The target is an ABM domain-containing protein from Alphaproteobacteria.

Target sequence: MFVSRRTMIGGAAAAMLLAGRAWGMEAHTMEEIDESQVYGLIGQMKAAPGRRDELIGYLVEGSAAMPGNLGYRVWKDRADADAIWITEVWKDEASHKASLQLPQVQEAIRKARPIIAGFGARAEVSPVGGAAPE

Starting minibinder sequence: MTKEELKERLKNAFGDEFEDALDDIAEYLIDEGMSIEDAIKALKEKHPDLSDGFLEYLANFLKQ

Predicted structure:
Amino acid sequence: MFVSRRTMIGGAAAAMLLAGRAWGMEAHTMEEIDESQVYGLIGQMKAAPGRRDELIGYLVEGSAAMPGNLGYRVWKDRADADAIWITEVWKDEASHKASLQLPQVQEAIRKARPIIAGFGARAEVSPVGGAAPE
Amino acid sequence: MTKEELKERLKNAFGDEFEDALDDIAEYLIDEGMSIEDAIKALKEKHPDLSDGFLEYLANFLKQ
């Protein structure tokens, strides 16, 4: 009855924790996640010429230990050497908003601002399914 | 266009990480009636950490 709340062992056996995709594994390392509240961000950012790896470093450094974060990934654009993509997944939108006040996030923004030179597509998204574990 | 409408357009294009600068340029353009060129100059003076590339991107965005 109350056995599974904190370990996410509910209707699914504990074996699912190891068989899931990385995103599913992240969900199982936390308390129960309400999928209807999950908040995603996908966006493109452009670094000043020659500064893409530096920008990546600041963003990755700032993304550590963010309460409510379920995933944060920085991707290099394969065609534009100045461009990166960022994919973020949060347990809810409020957790994302609160992250902007974290000291490590504010420091990463401070370091990154002088070398950010543009933006591309940006979307707020909600999950509905896919090849990820249920 | 209202200042709130401009702020929303800027947030949708630039995200939340530049809100302070984007709020300022919306005020320059709407409340103070500055040209885009003058607003960018004022923005750079107040926010010297903004790159020239960012300011050029913002100027081009505002002209559309």
């Amino acid at each position: 009855m109350f056995v599974s709340r904190r370990t996410m062992i509910g209707g699914a056996a504990a074996a699912m924790l190891l068989a899931g995709r990385a995103w599913g594994m992240e969900a199982h390392t936390m308390e129960e996640i309400d999928e209807s509240q999950v908040y995603g961000l996908i966006g493109q950012m452009k670094a000043a010429p020659g500064r893409r790896d530096e920008l990546i470093g600041y963003l990755v450094e700032g993304s550590a230990a963010m309460p409510g974060n379920l995933g944060y990934r920085v991707w290099k654009d394969r065609a534009d050497a100045d461009a990166i993509w960022i994919t973020e997944v949060w347990k809810d939108e409020a957790s994302h908003k609160a992250s902007l006040q974290l000291p490590q996030v504010q420091e990463a923004i401070r370091k990154a601002r002088p070398i950010i030179a543009g933006f591309g597509a940006r979307a707020e998204v909600s999950p509905v399914g896919g090849a990820a574990p249920e | 266009m209202t200042k709130e409408e401009l702020k929303e357009r800027l947030k949708n294009a630039f995200g939340d990480e530049f809100e302070d600068a984007l709020d300022d340029i919306a005020e320059y353009l709407i409340d103070e009636g500055m040209s885009i060129e003058d607003a960018i100059k004022a923005l750079k003076e107040k926010h010297p950490d903004l790159s020239d590339g960012f300011l050029e991107y913002l100027a081009n965005f505002l002209k559309q």

Every structure and binding effect described here is a computational prediction, not a laboratory measurement.

## F54Y

What happens if the binder's Phe54, in helix 4, gains a hydroxyl? F54Y is predicted to be damaging, so the starting sequence remains the baseline, the best design so far. Phe54 rests against the target's Phe119, and tyrosine keeps that contact while also reaching the target's Ile116. A polar hydroxyl may be poorly accommodated among such hydrophobic neighbours.

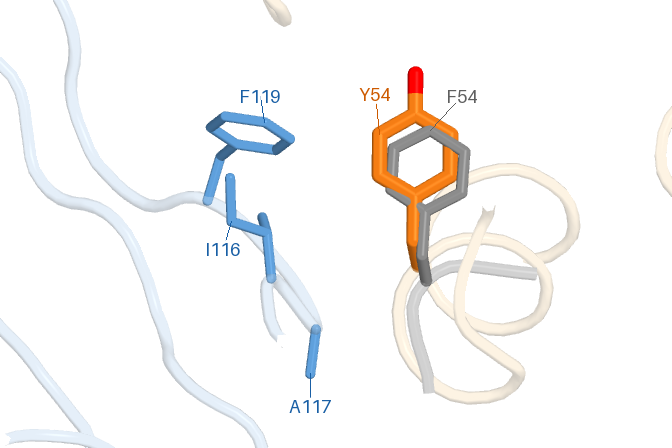
F54Y, with the old side chain in gray, the new one in orange, and target residues Ile116, Ala117 and Phe119 in blue. Only one of the repeated predictions is pictured each time, with dashes for its possible hydrogen bonds; the discussion ignores those that don't recur across predictions.

## D20Y

Can tyrosine replace Asp20 in the binder's helix 2? D20Y is predicted to be severely damaging. Aspartate forms a salt bridge with the target's Arg113, whereas the tyrosine design cannot be reliably placed on the target. The lost negative charge is a likely cause.

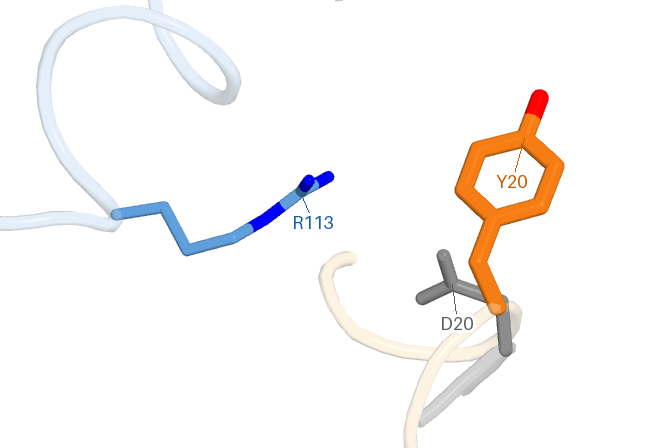
D20Y beside the target's Arg113.

## F14M

How does methionine fare in place of Phe14, in the binder's helix 1? F14M is predicted to be advantageous, and this design becomes the baseline. Both side chains lie against the target's Phe119, so the contacts alone do not explain the gain. Flexible methionine may simply settle more comfortably against the ring.

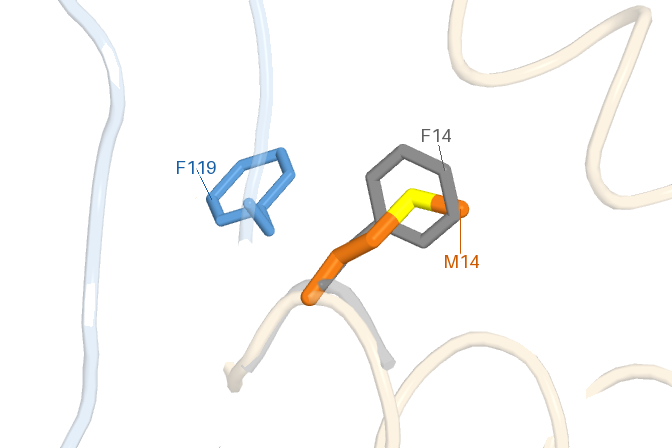
F14M next to the target's Phe119.

## H47Q

What if the binder's loop residue His47 becomes glutamine? The prediction is that H47Q is damaging. Histidine only grazes the target's Arg113, while glutamine hydrogen-bonds to it and the binder's Asp49 gains close contact with the same arginine. These changes leave the setback unexplained, but show that a new hydrogen bond need not improve a design.

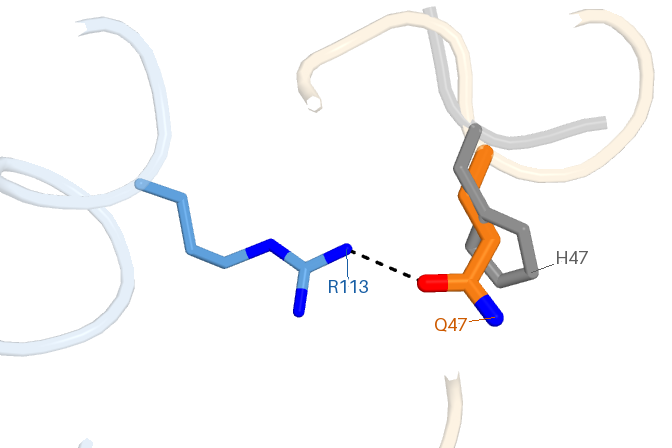
H47Q with the target's Arg113.

## F54I

Would a branched aliphatic side chain serve at binder position 54? F54I is predicted to be highly damaging. Where phenylalanine meets the target's Phe119, isoleucine also touches Ile116 and Ala117. Since both side chains are hydrophobic, the flat ring's fit against Phe119 probably matters more than reaching extra neighbours.

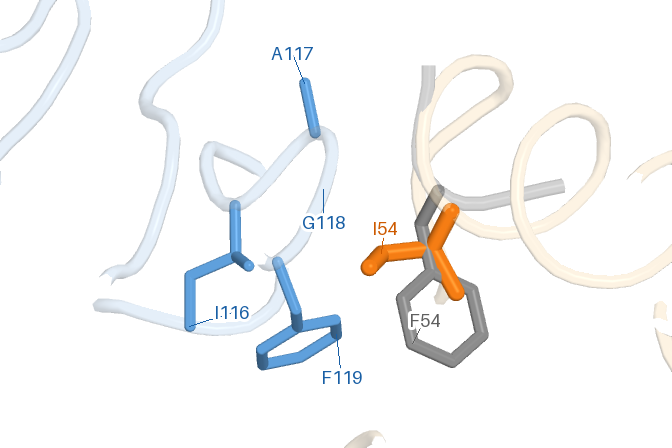
F54I among target residues Ile116, Ala117, Gly118 and Phe119.

## Y57A

What comes of trimming Tyr57, in the binder's helix 4, to alanine? Y57A is predicted to be very damaging. Tyrosine covers the target's strand residues Gly118 and Phe119, while alanine scarcely reaches Gly118. Glycine leaves the backbone exposed for a ring to lie on, and a methyl group is probably too small to cover that surface.

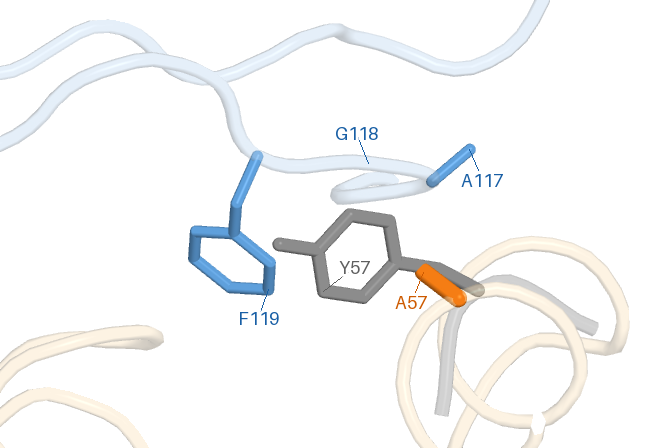
Y57A by target residues Ala117, Gly118 and Phe119.

## F54W

How about a larger ring at binder position 54? Tryptophan, in F54W, is predicted to be strongly damaging. It contacts the target's Phe119 just as phenylalanine does, so its bulk brings no new partner. Taken with tyrosine and isoleucine, this suggests a site closely matched to phenylalanine's size and shape.

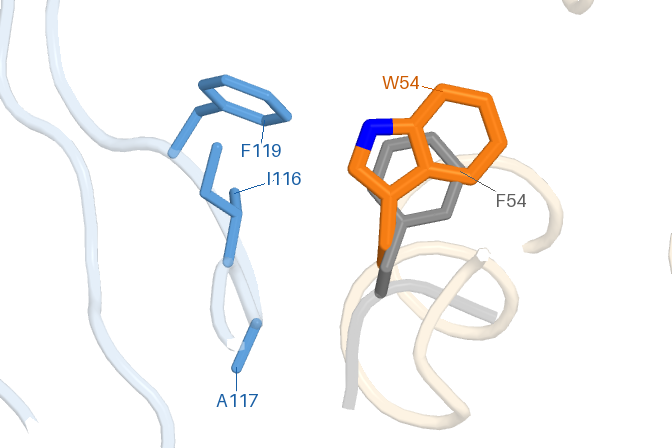
F54W near target residues Ile116, Ala117 and Phe119.

## F54R

Could the same binder position take a positive charge? F54R is predicted to be severely damaging, and Phe54 stays. The baseline has a ring against the target's Phe119, but the arginine design has no dependable bound arrangement. Burying a charge on a hydrophobic patch is costly, which may be the reason.

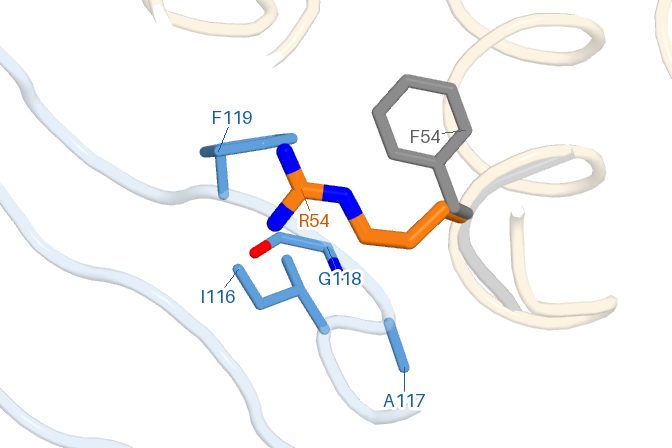
F54R laid onto the baseline's pose, with target residues Ile116, Ala117, Gly118 and Phe119.

## D20S

What does a small polar residue do at binder position 20? D20S, by prediction, is highly damaging. The salt bridge to the target's Arg113 gives way to a glancing contact. Serine is short and neutral, so polarity alone seems a poor substitute for the carboxylate.

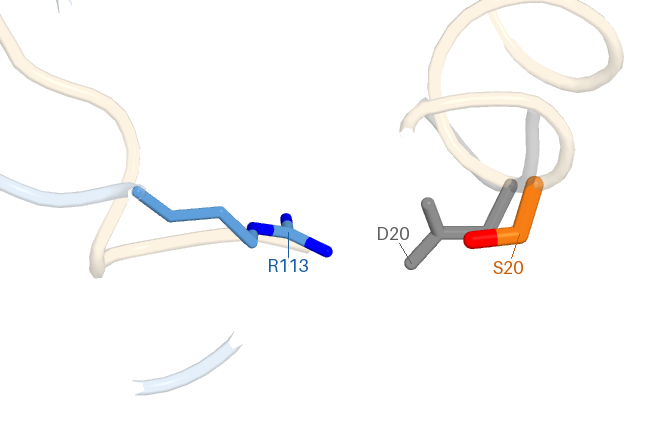
D20S opposite the target's Arg113.

## D49Q

Can an amide stand in for the acid at Asp49, in the binder's loop? D49Q is predicted to be very damaging. Asp49 makes its own salt bridge with the target's Arg113, and with glutamine the modelled complex becomes uncertain. The arginine appears to favor having both binder aspartates nearby.

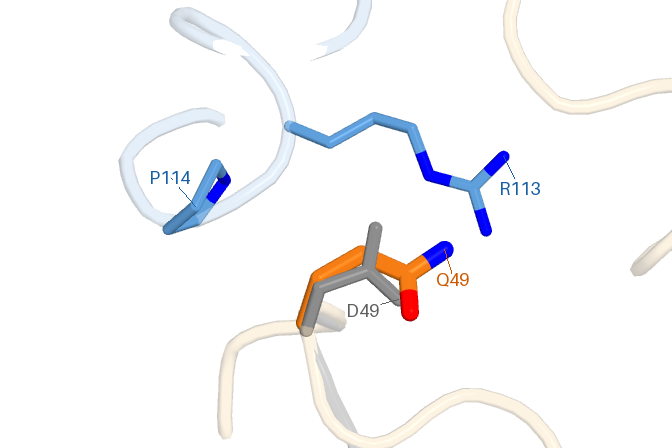
D49Q overlaid on the baseline's pose, beside the target's Arg113 and Pro114.

## G15N

What follows from giving the binder's loop residue Gly15 a side chain? G15N is predicted to be severely damaging. Glycine only brushes the target's Arg122, yet the asparagine design finds no convincing position on the target. So faint a contact explains little; perhaps the turn between helices needs glycine's small size or backbone freedom.

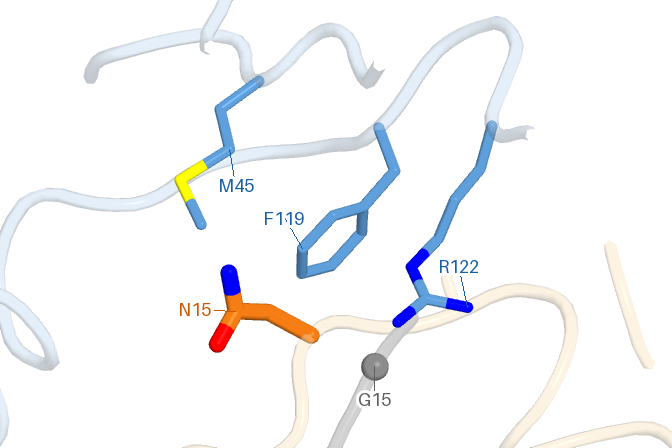
G15N laid onto the baseline's pose, with target residues Met45, Phe119 and Arg122.

## G53Y

And if Gly53, in the binder's helix 4, becomes tyrosine? G53Y is predicted to be advantageous and joins F14M in the baseline. Glycine hardly meets the target's Ala117, whereas tyrosine lies against it and against the target's loop residues Ala48 and Pro49. Covering this small nonpolar patch plausibly accounts for the gain.

Contacts also grow around the target's Arg113. The binder's Glu17 gains a backbone hydrogen bond to it, and the binder's Asp49 and Leu50 nestle against it.

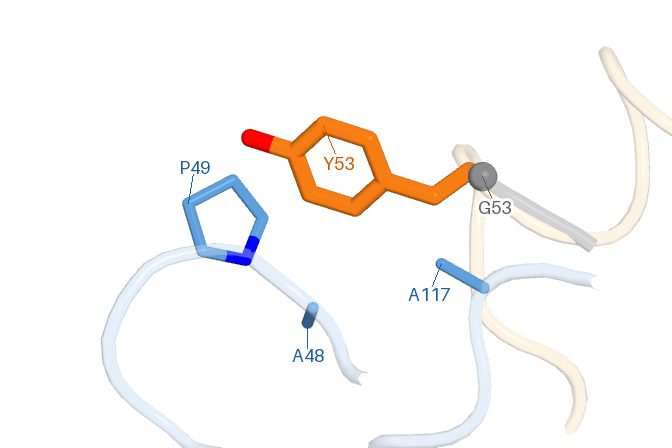
G53Y with target residues Ala48, Pro49 and Ala117.

## L50G

What is the effect of removing the side chain from the binder's loop residue Leu50? L50G is predicted to be strongly damaging. Leucine leans on the target's Arg113, and without it the binder's placement is unclear. Beyond losing that contact, glycine may loosen the loop that positions the binder's Asp49.

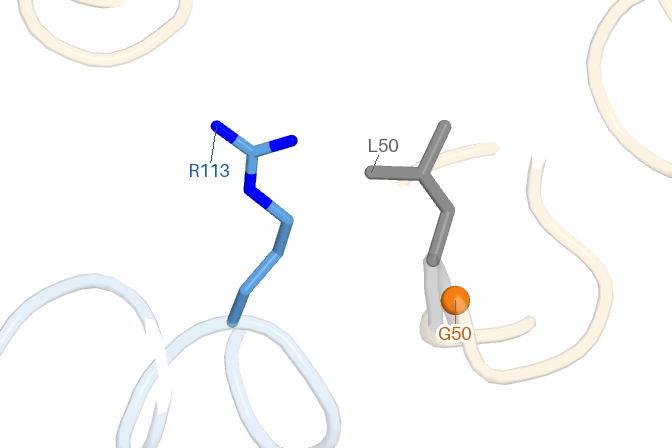
L50G superimposed on the baseline's pose, near the target's Arg113.

## D20Y revisited

How does D20Y behave now that the binder carries Met14 and Tyr53? It is again predicted to be severely damaging. This time tyrosine is modelled against the target's Arg113 and hydrogen-bonds to it, but the salt bridge is gone, as is the backbone hydrogen bond from the binder's Glu17. As with serine, neutral contacts seem unable to replace charge pairing.

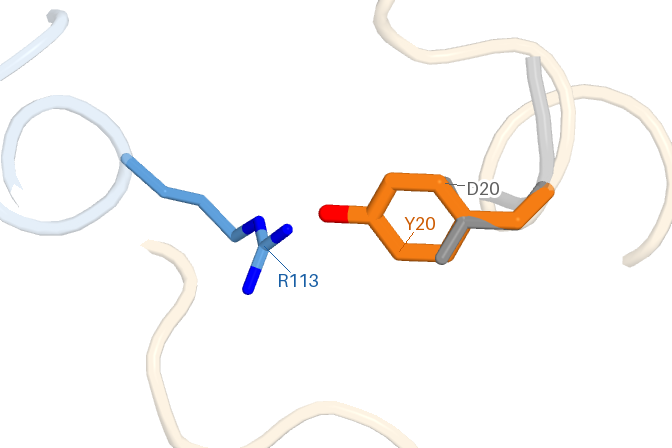
D20Y alongside the target's Arg113.

## K11Y

Does an aromatic ring suit position 11 in the binder's helix 1? K11Y is predicted to be damaging. Lysine and tyrosine both merely skim the target's Arg122. Elsewhere, the binder's His47 gains a hydrogen bond to the target's Arg113, while the binder's Glu17 loses its backbone hydrogen bond to that arginine and its contact with the target's Leu100. The cost may therefore come indirectly, from a shift in how the binder sits.

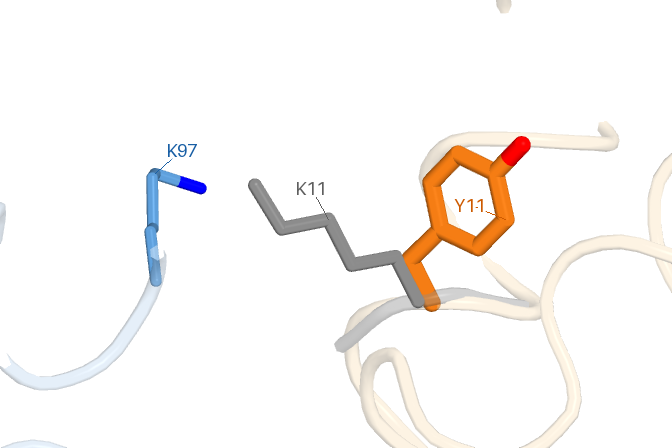
K11Y shown with the target's Lys97.

## D49V

What about a hydrophobic residue at binder position 49? The prediction for D49V is that it is highly damaging. Aspartate both presses against the target's Arg113 and pairs with its charge, while valine leaves no trustworthy model of the complex. Glutamine and valine differ in polarity and shape but fare alike, which points to the missing charge.

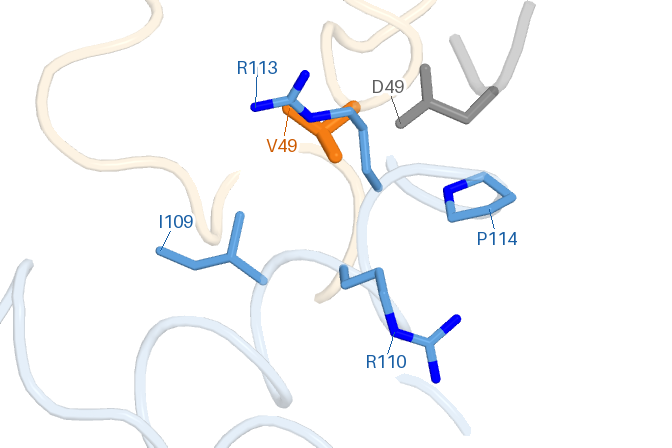
D49V laid onto the baseline's pose, with target residues Ile109, Arg110, Arg113 and Pro114.

## F18E

Would an acid suit position 18 in the binder's helix 2? F18E is predicted to be very damaging. Phe18 sits against the target's Arg113, Ile116 and Phe119, and the glutamate design has no well-defined binding mode. Any attraction to the arginine is probably outweighed by losing the ring and putting a charge beside hydrophobic residues.

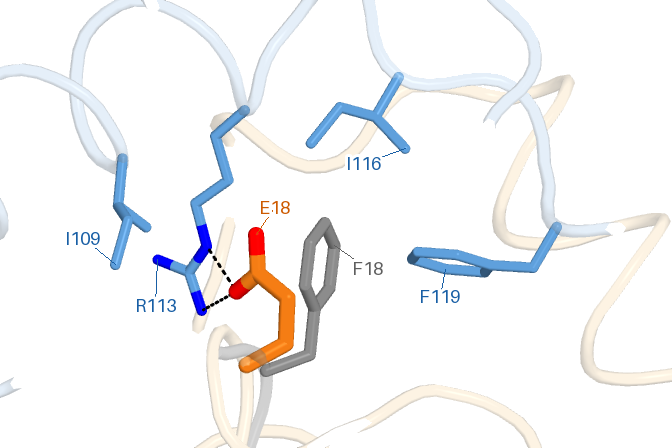
F18E among target residues Ile109, Arg113, Ile116 and Phe119.

## E17F

What of the reverse exchange next door, at the binder's Glu17? E17F is predicted to be advantageous and enters the baseline. Glutamate touches the target's Leu100 and Ile109 but lies close to the like charge of the target's Glu88. Phenylalanine gives up Leu100, keeps Ile109 and the backbone hydrogen bond to Arg113, and reaches the target's Met45, Leu59, Ile116 and Phe119.

The binder's Asp49 and Leu50 no longer fit closely against Arg113, though the Asp49 salt bridge remains. Relief of repulsion and better hydrophobic burial probably outweigh these losses, but this edit cannot separate the two effects.

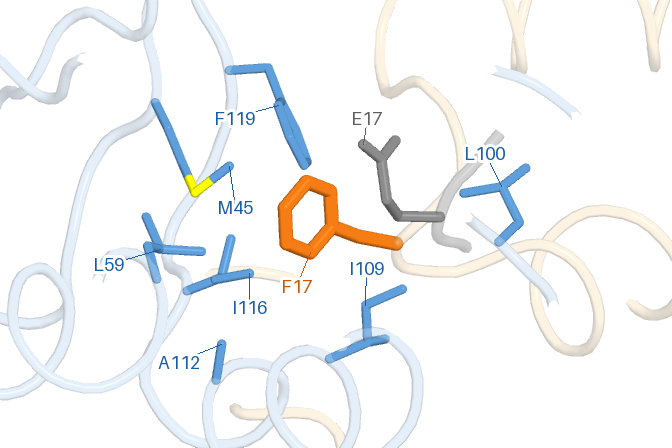
E17F with target residues Met45, Leu59, Leu100, Ile109, Ala112, Ile116 and Phe119.

## F17L

How does leucine compare at binder position 17? F17L is predicted to be tolerated, with essentially no change, and the baseline keeps Phe17. Of phenylalanine's contacts with the target, leucine retains only Met45 and the backbone hydrogen bond to Arg113. The earlier gain may thus owe more to swapping an acid for a hydrophobic residue than to the ring's wider reach.

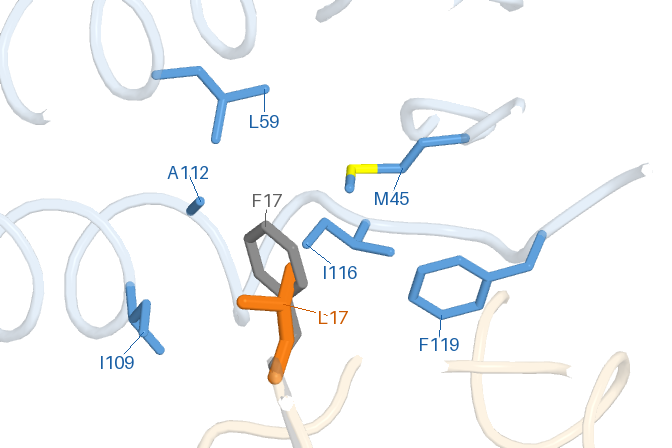
F17L with target residues Met45, Leu59, Ile109, Ala112, Ile116 and Phe119.

## What the target wants

The best design carries F14M, G53Y and E17F. It is predicted to be a large improvement on the start, and its interface is modelled with confidence.

Final sequence: MTKEELKERLKNAMGDFFEDALDDIAEYLIDEGMSIEDAIKALKEKHPDLSDYFLEYLANFLKQ

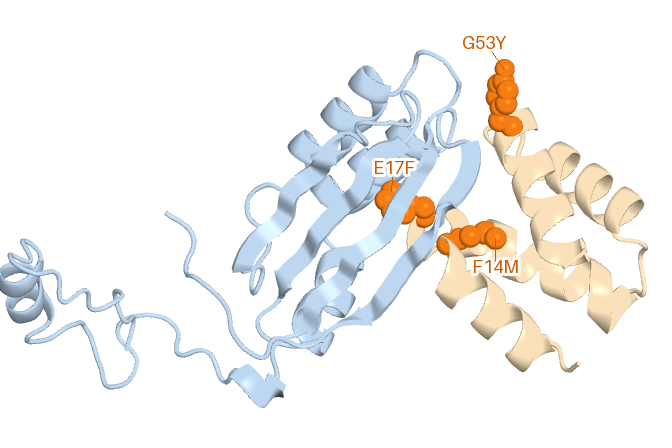
The whole final complex, with the target in pale blue, the binder in pale orange and the side chains that differ from the start as orange spheres.

The predictions favor a hydrophobic cluster around the target's Phe119, built from the binder's Met14, Phe17, Phe18, Phe54 and Tyr57. Position 14 prefers methionine to phenylalanine, position 17 accepts phenylalanine or leucine, and position 54 prefers phenylalanine to every alternative tried. The binder's Tyr53 extends coverage to the target's Ala48, Pro49 and Ala117, while the binder's Ser51 and Tyr57 hydrogen-bond to the target's backbone at Ile116 and Phe119 respectively.

They also favor negative charge at binder positions 20 and 49, both paired with the target's Arg113, and keeping Gly15 and Leu50 in the binder's loops. They weigh against neutralizing either aspartate, placing charge in the hydrophobic cluster, shrinking Tyr57 to alanine, or introducing K11Y or H47Q.